# A nanobody against bacterial uridine kinase

The target is a bacterial uridine kinase: PDRGRTLLAVDGVDGSGKTTFAEELAGVLSRPAVVIHLDRFLNPRAIRYRRGRTSPEGFWLDSYDYAAIVGDVLEPISREGSGWYREACHDLATDSALDLPPVRAPGDAVVIVEGLFLHRDELVSFWDSSIFLDVPFSETARRMARRDGSNPDPEHESMGRY

The starting nanobody binder, numbered sequentially along its chain: EVQLVESGGGLVQPGGSLRLSCAASGRTFIFTLDGWFRQAPGQEREFVALILIEDGFTDYSDSAKGRFTISRDNAKNTVYLQMNSLKPEDTGVYFCAAFRLTSGGWSYWGQGTQVTVSS

Predicted structure:
């Protein structure tokens, strides 16, 4: 029964219900659950908007601190990791860095990571399972991805959004 | 409107097996999570199993682990619960449910199918 942590990605467009879905799923699981919100790993405004507030390239490249996500969260909570991760690195409201102490994920936890761009190359290899939440207009792409396998094409889905 | 119809319940001896089915019709929303719940007389409804439709991730209650298997046929829009090694304490009405994304919870429920485990 104790097979280590399971990492589940909940990806999707803004307003698709990712946060609500992740929290509701966590509430119904029988295993311990940890929910990680990637908006707590955003870069400061100076970096996020260095290519302009409306740049699709900036949104893709500069929104998140991917090094912190990988080094402070995903590597530690993976099956071979220590289990000690950081819950956040950035406070969006104050645009300030956070230096939180690490916390421990239970050894049998389902770790649910919700955010944007979770299927990008830097992150895709971490997920044991993944879900992409979409608006009804994109339902055909999700159905086709499910028919081709359990993991949608990360480059296709990511590029299709931006 | 969404309708969920369970079938496959019945009377079975301890140690026996049953396979429950839940056929869905009328879906106009994206549902990414299906589940089974059960309720014994005088008890609160309790979680049994869930499945994420897109990726097939599953989770089970402690009482179901190792004995029950949830699965889904996406082409038929049908979710299954294979119940093996049944015990008298598994007796109850089994409900399938669907998670409605926009409502933030389990918004649709079937009418239930009775499972009775008795010698």
């Amino acid at each position: 029964p104790d097979r280590g942590r399971t990492l589940l990605a909940v990806d999707g467009v803004d307003g698709s219900g990712k946060t609500t879905f992740a929290e509701e799923l966590a509430g119904v699981l029988s295993r311990p659950a940890v929910v990680i919100h990637l908006d707590r790993f955003l870069n400061p405004r100076a970096i996020r908007y260095r290519r302009g507030r409306t740049s699709p390239e900036g949104f893709w490249l500069d929104s998140y601190d991917y090094a912190a996500i990988v080094g402070d969260v995903l590597e530690p909570i993976s099956r071979e990791g220590s289990g000690w991760y950081r819950e956040a690195c950035h406070d969006l409201a104050t645009d300030s860095a956070l230096d939180l102490p690490p916390v421990r994920a239970p050894g049998d936890a389902v770790v649910i990571v919700e955010g944007l761009f979770l299927h990008r190359d830097e992150l895709v290899s971490f997920w044991d399972s993944s879900i992409f939440l979409d608006v009804p207009f994109s339902e055909t792409a999700r159905r086709m991805a499910r028919r081709d396998g359990s993991n949608p094409d990360p480059e296709h889905e990511s590029m299709g959004r931006y | 409107e969404v309708q969920l119809v369970e079938s496959g319940g019945g009377l079975v001896q301890p140690g026996g097996s049953l396979r429950l089915s839940c056929a869905a019709s009328g879906r106009t929303f994206i549902f990414t999570l299906d589940g089974w719940f059960r309720q014994a007389p005088g008890q609160e409804r309790e979680f049994v199993a869930l499945i994420l439709i897109e990726d097939g991730f599953t989770d089970y209650s402690d009482s179901a682990k190792g004995r029950f298997t949830i699965s889904r046929d996406n082409a038929k829009n049908t979710v299954y619960l294979q119940m093996n090694s049944l015990k008298p304490e598994d007796t109850g009405v089994y409900f399938c449910a669907a998670f409605r994304l926009t409502s933030g919870g389990w918004s649709y429920w079937g009418q239930g199918t009775q499972v009775t485990v008795s010698s």

All structures and binding outcomes here are model predictions, so experiments might show something different.

## The target's strands and helix

With E54Q and G56D in CDR2, does the binder attach better than the starting design? Yes, it is predicted to attach better. Binder Q54 keeps the glutamate's contact with target I131 and, in a shifted pose, adds a hydrogen bond to the backbone of target F132. An amide can donate hydrogen bonds where a carboxylate cannot, which may explain the gain. Position 56 has no lasting contact before or after, but neither mutation is tested alone. Both carry forward in the running best.

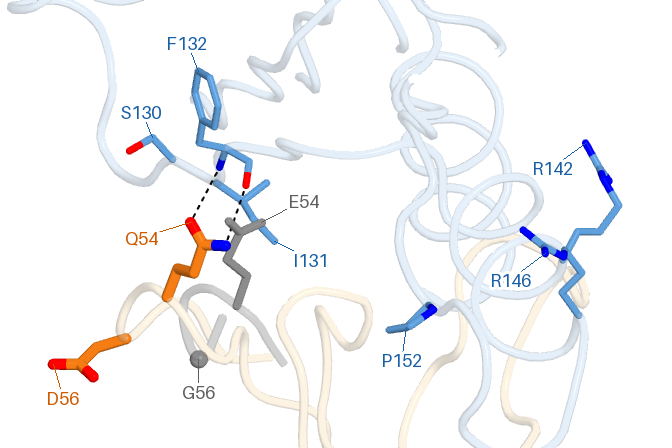
E54Q and G56D near target S130, I131 and F132, with old side chains in gray, new ones in orange and target residues in blue. Each close-up shows one of several predicted models, with close polar atoms joined by dashes; only those that persist from model to model count as bonds in the text.

Do F29W in CDR1 and L101K in CDR3 make the binder stickier? No, it is modelled as less sticky. Binder W29 loses the phenylalanine's faint contact with target D134. K101 trades the leucine's contact with target F21 for a hydrogen bond to the backbone of target S16, and binder L33 also leaves F21. A polar bond may be poor compensation for uncovering that ring. Neither mutation is kept.

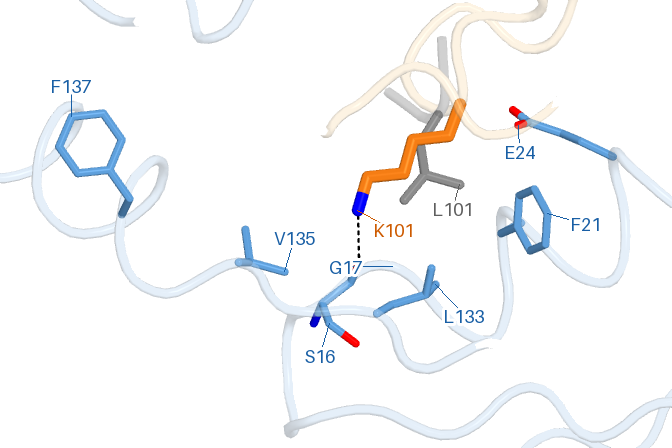
L101K beside target S16, G17, F21 and E24.

## CDR2 and the loop after the helix

Do L52A and D59G in CDR2 give a stronger binder, a weaker binder or no change? A much weaker binder is predicted, in a different pose. Binder L52 rests against target L8 and I131, a contact alanine does not sustain. D59 lies against target L29 and hydrogen-bonds to target S30, including its backbone, whereas glycine only grazes that area. Either loss could be responsible, and both mutations are dropped.

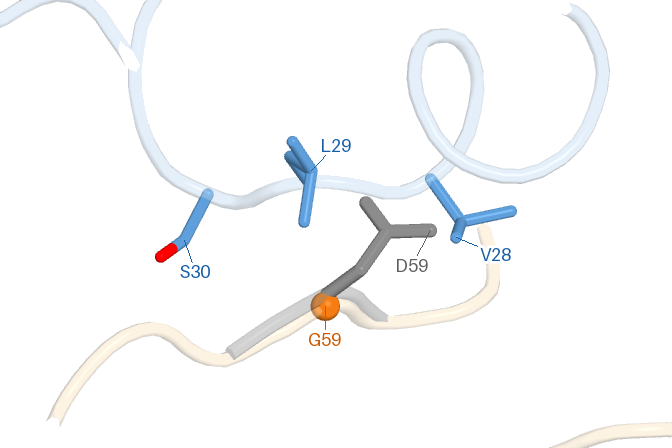
D59G near target V28, L29 and S30, with the old binder laid onto the new pose.

Do F29Y in CDR1 and D59Y in CDR2 compromise binding? Yes, severely, according to the prediction. Binder F29 only brushes target D134, while D59 supplies the hydrogen bonds to target S30. The variant cannot be placed reliably, so its new contacts are unknown. A bulky ring may fit poorly where the short aspartate sits. The running best stands.

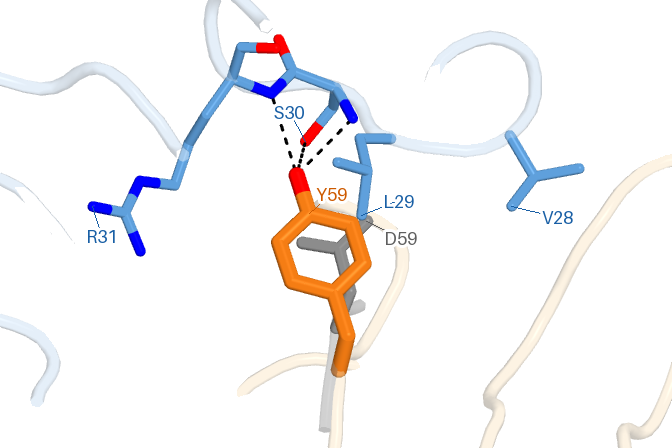
D59Y beside target V28, L29, S30 and R31.

Is the design with F57M in CDR2 and R100K in CDR3 better than the running best, worse or the same? It is computed to be far worse, with no dependable placement on the target. Binder F57 covers target T6, L29 and V110, while R100 makes no lasting contact. Flexible methionine may fill that patch less well than a flat ring, though R100K could also contribute. The pair is discarded.

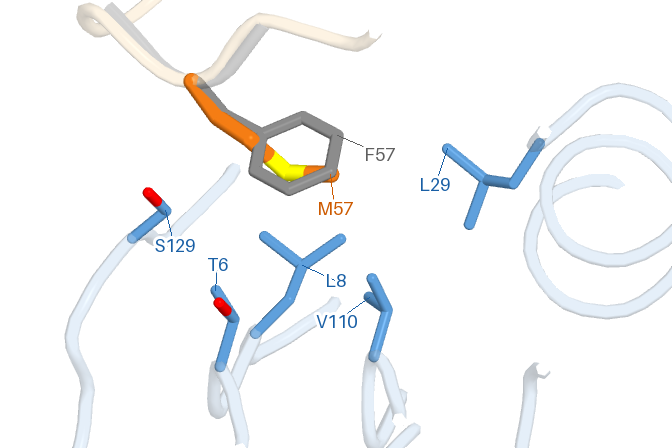
F57M among target T6, L8, L29, V110 and S129.

## CDR3 along the helix

What would you expect G104S in CDR3 to do to binding strength? Probably nothing, as the prediction is about level with the running best. Binder G104 just skims target E24, and the serine makes no persistent contact after the pose adjusts. This position seems peripheral, and glycine stays.

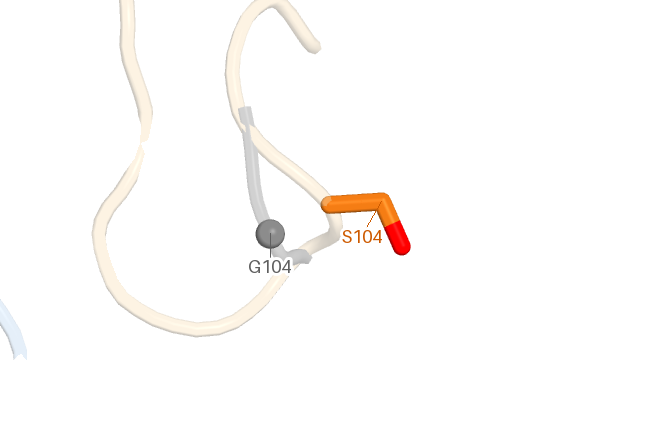
G104S, with the old binder laid onto the new pose and no target residue near enough to draw.

After F99A and L101Y in CDR3, does the binder attach better? No, it is predicted to attach far less well. In the running best, binder F99 lies against target F21 and E24, and L101 also meets F21. The variant's pose is too uncertain to read. Removing the ring at 99 may strip cover from the helix, but the tyrosine's effect cannot be separated from that. Neither carries forward.

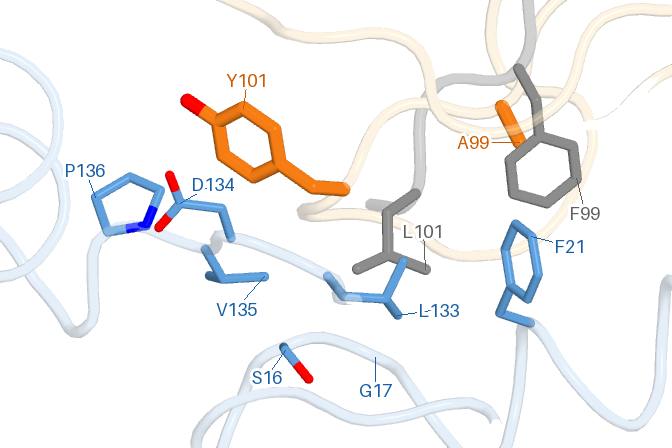
L101Y and F99A near target G17, F21, L133 and P136.

Do L101F and S103G in CDR3 make the binder stickier? Yes, it is modelled as stickier. Binder F101 reaches target E24 as well as F21, and the backbone of G103 hydrogen-bonds to E24, where the serine had no regular contact. The larger ring probably covers more helix, and glycine may let the loop bend toward it.

As the binder resettles, its F31 gains target L133 and its L50 gains target V28 and L29. Binder T32 and L33 lose target F21, and binder L52 loses target L8. Both mutations join the running best.

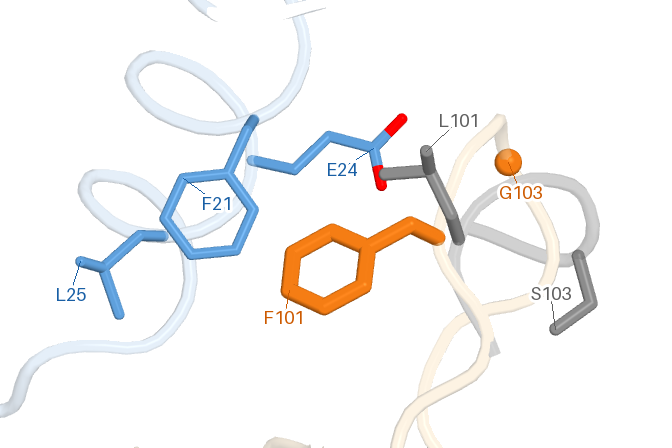
L101F and S103G beside target F21, E24 and L25, with the old binder laid onto the new pose.

## CDR2 across the strands and loop

Does F57D in CDR2 give a stronger binder, a weaker binder or no change? A much weaker binder is predicted, and no trustworthy pose emerges. Binder F57 sits against target L29 and V110, both nonpolar. Aspartate likely fails to cover them and would be costly to bury because of its charge. This lone mutation shows how much the prediction depends on position 57, and phenylalanine stays.

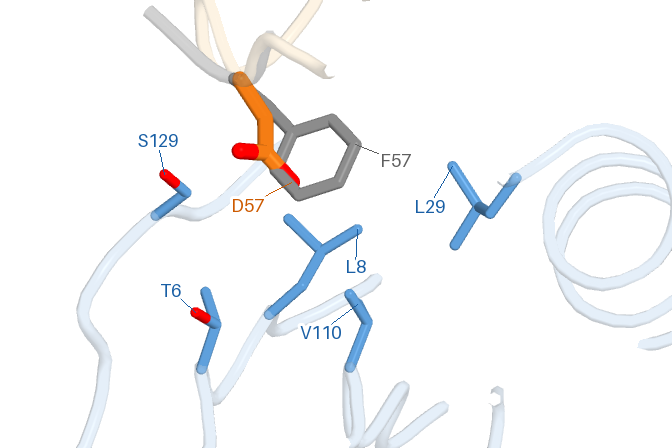
F57D near target T6, L8, L29 and V110, with the variant laid onto the earlier design's pose.

Do L52I and D59S in CDR2 compromise binding? Yes, predicted binding falls sharply. Binder I52 keeps the leucine's contact with target I131 but exchanges target F21 for L25. S59 only grazes target L29 and S30, without the aspartate's hydrogen bonds. Binder Q54 also slips off I131, and the backbone of binder T102 loses a hydrogen bond to target E24. Serine may be too short to secure the target loop, although isoleucine's different branching could matter too. Both are set aside.

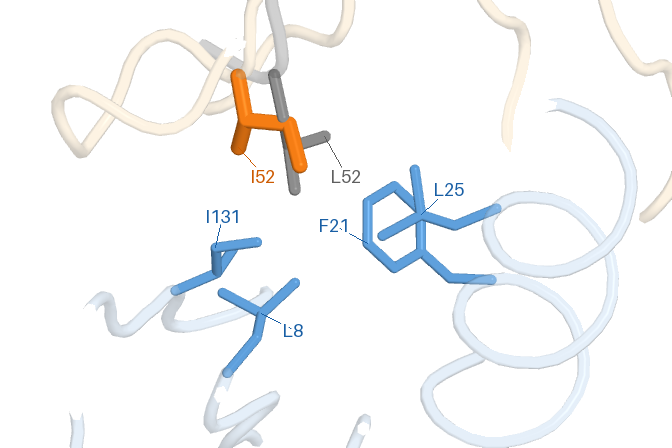
L52I among target L8, F21, L25 and I131.

Is the design with Q54D in CDR2 and G103N in CDR3 better, worse or the same? It is computed to be far worse. Binder D54 loses the glutamine's contact with target I131 and its bond to the F132 backbone. N103 loses the glycine's backbone bond to target E24, and binder T102 loses its own, though binder F31 picks up I131. Aspartate may be too short for the strand, and asparagine may reshape CDR3. The running best is unchanged.

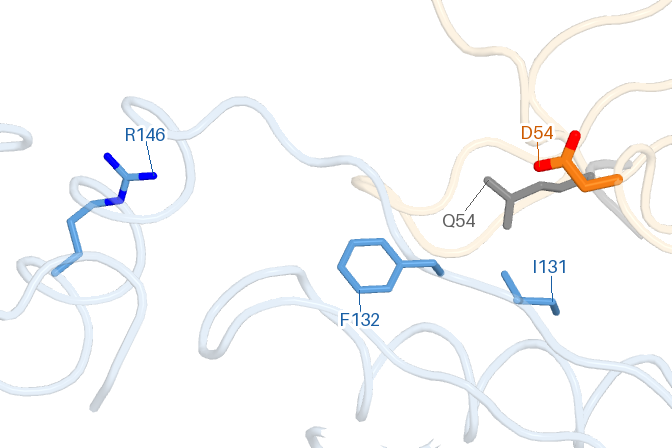
Q54D near target I131, F132 and R146.

What would you expect D55A in CDR2 to do to binding strength? Probably strengthen it, the prediction says. Binder D55 contacts target S129 and hydrogen-bonds to the S130 backbone, while alanine only skims target L8 and S129 to I131. In the adjusted pose, binder L52 leaves I131, Q54 loses its bond to target F132, and D59 keeps only its bond to the backbone of target S30.

These losses do not explain the gain. Perhaps burying a charge beside nonpolar strand residues costs more than its hydrogen bond returns. D55A enters the running best.

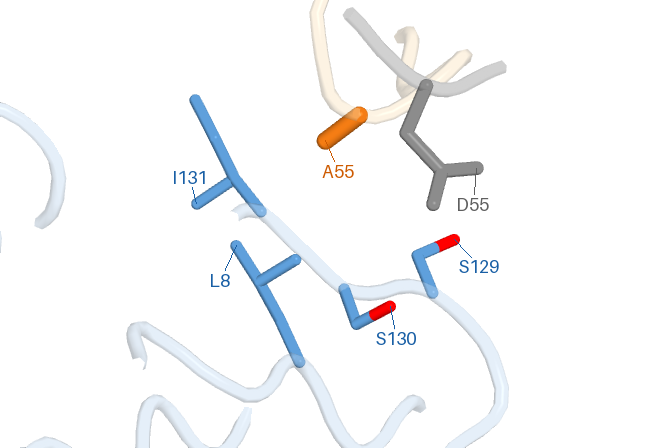
D55A beside target L8, S129, S130 and I131.

## The helix face and its adjoining loop

With F99Y and W106T in CDR3, does the binder attach better? No, it is predicted to attach much less well. Binder F99 and W106 both contact target V28. Y99 retains only the contact with target E24, and the small T106 makes none that lasts. Binder L33 also leaves target L25 and binder T102 loses its bond to E24, although D59 regains a bond to target S30. Uncovering the nonpolar helix face is a plausible cause, and neither mutation is kept.

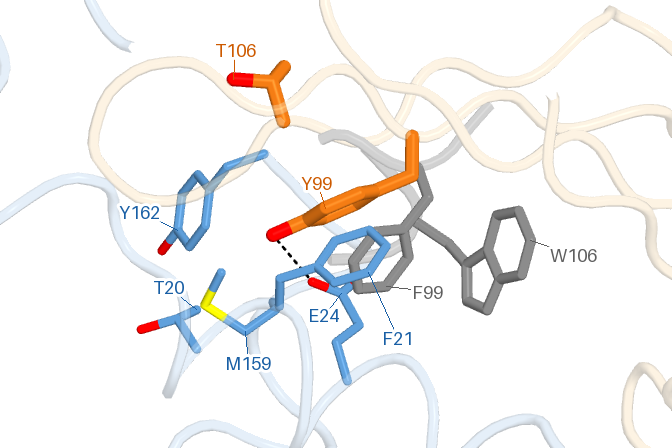
F99Y and W106T with target T20, F21 and E24, the old binder laid onto the new pose.

Does F101A in CDR3 make the binder stickier? No, it is modelled as less sticky. Alanine still meets target F21 but no longer E24. Binder T102 loses its bond to E24, and binder F47 and L50 leave target S30 and V28, respectively. Regained contacts of binder L52, Q54 and D59 with target L8, F132 and S30 do not compensate. The ring seems to help seat CDR3 on the helix, and it stays.

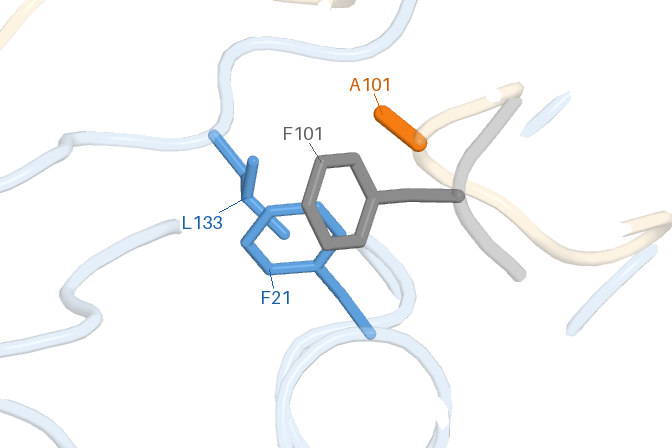
F101A near target F21 and L133, with the old binder laid onto the new pose.

Do F57Y in CDR2 and F101S in CDR3 give a stronger binder, a weaker binder or no change? A much weaker binder is predicted. Binder Y57 contacts target T6 in place of L29 and V110. S101 gives up the ring's hold on target F21 and E24, merely brushing target G17, F21 and L133. Binder T32 and F99 move onto F21 as L52 leaves it. Both mutations put a hydroxyl near nonpolar surface, which may be unfavorable, and both are dropped.

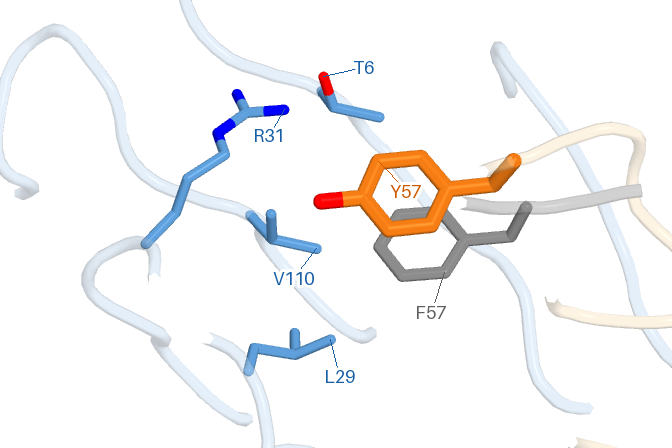
F57Y near target T6, L29, R31 and V110.

Do D59N in CDR2 and F99P in CDR3 compromise binding? Yes, the computed loss is large. Binder N59 still contacts target L29 and hydrogen-bonds to S30, but lacks the aspartate's bond to the S30 backbone and its contact with target R31. P99 loses the ring's contacts with target E24 and V28. Binder L50 also leaves L29, and T102 loses its bond to E24. Removing a negative charge near R31 may hurt, as may constraining CDR3 with proline. The running best stands.

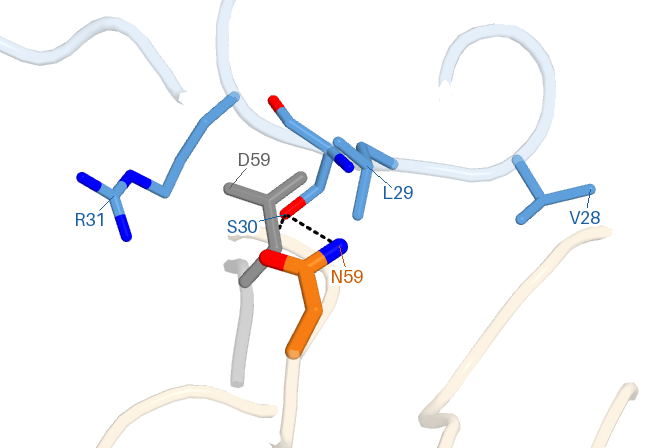
D59N beside target V28, L29, S30 and R31.

Is the design with F101L and T102S in CDR3 better, worse or the same? It is predicted to be worse. Binder L101 keeps target F21 but loses E24, while S102 preserves the threonine's backbone bond to E24. Binder W106 leaves target V28, although binder D56 and D59 gain hydrogen bonds to target S129 and S30, respectively. The smaller side chain at 101 is the likelier cause, consistent with F101A. Neither mutation is kept.

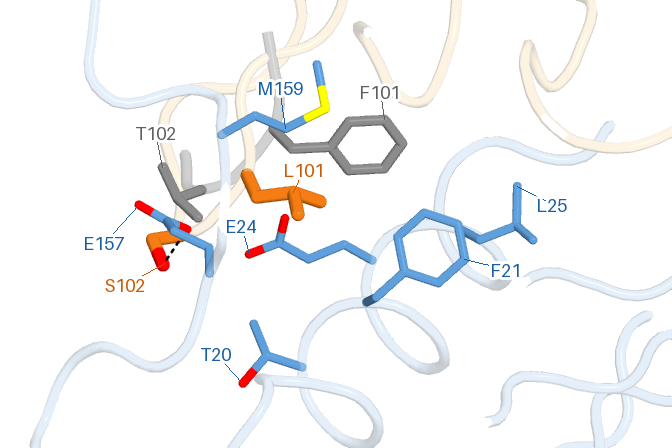
F101L and T102S near target T20, F21, E24 and L25.

## The whole interface

The best design carries E54Q, D55A, G56D, L101F and S103G: EVQLVESGGGLVQPGGSLRLSCAASGRTFIFTLDGWFRQAPGQEREFVALILIQADFTDYSDSAKGRFTISRDNAKNTVYLQMNSLKPEDTGVYFCAAFRFTGGGWSYWGQGTQVTVSS

It is predicted to bind far better than the starting design, with moderate confidence in the modelled interface.

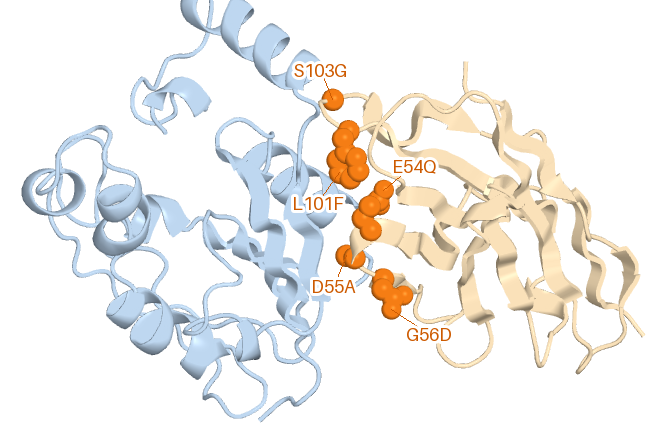
The final complex, with the target in pale blue, the binder in pale orange and side chains that differ from the start as orange spheres.

On the target's helix, the predictions favor broad nonpolar cover of F21, L25 and V28, supplied by binder F31, L33, L50, L52, F99, F101 and W106. Phenylalanine is preferred at 101, where designs with smaller residues fare worse. Target E24 takes hydrogen bonds from the backbone of binder T102 and G103, and glycine at 103 may help shape that turn.

At target L29 and V110, the predictions favor phenylalanine at binder position 57. The neighboring target S30 and R31 appear to suit aspartate at binder 59, since every design replacing it fares far worse, though always alongside another mutation. Along the target's strands, they favor neutral residues: binder Q54 against I131 and a small alanine at 55.

The predictions argue against aspartate at binder 55 or 57, against shrinking F101 and, less directly, against replacing L52, F99 or W106. They also warn against trading nonpolar cover for extra hydrogen bonds, as several designs gain such bonds and still lose predicted binding strength.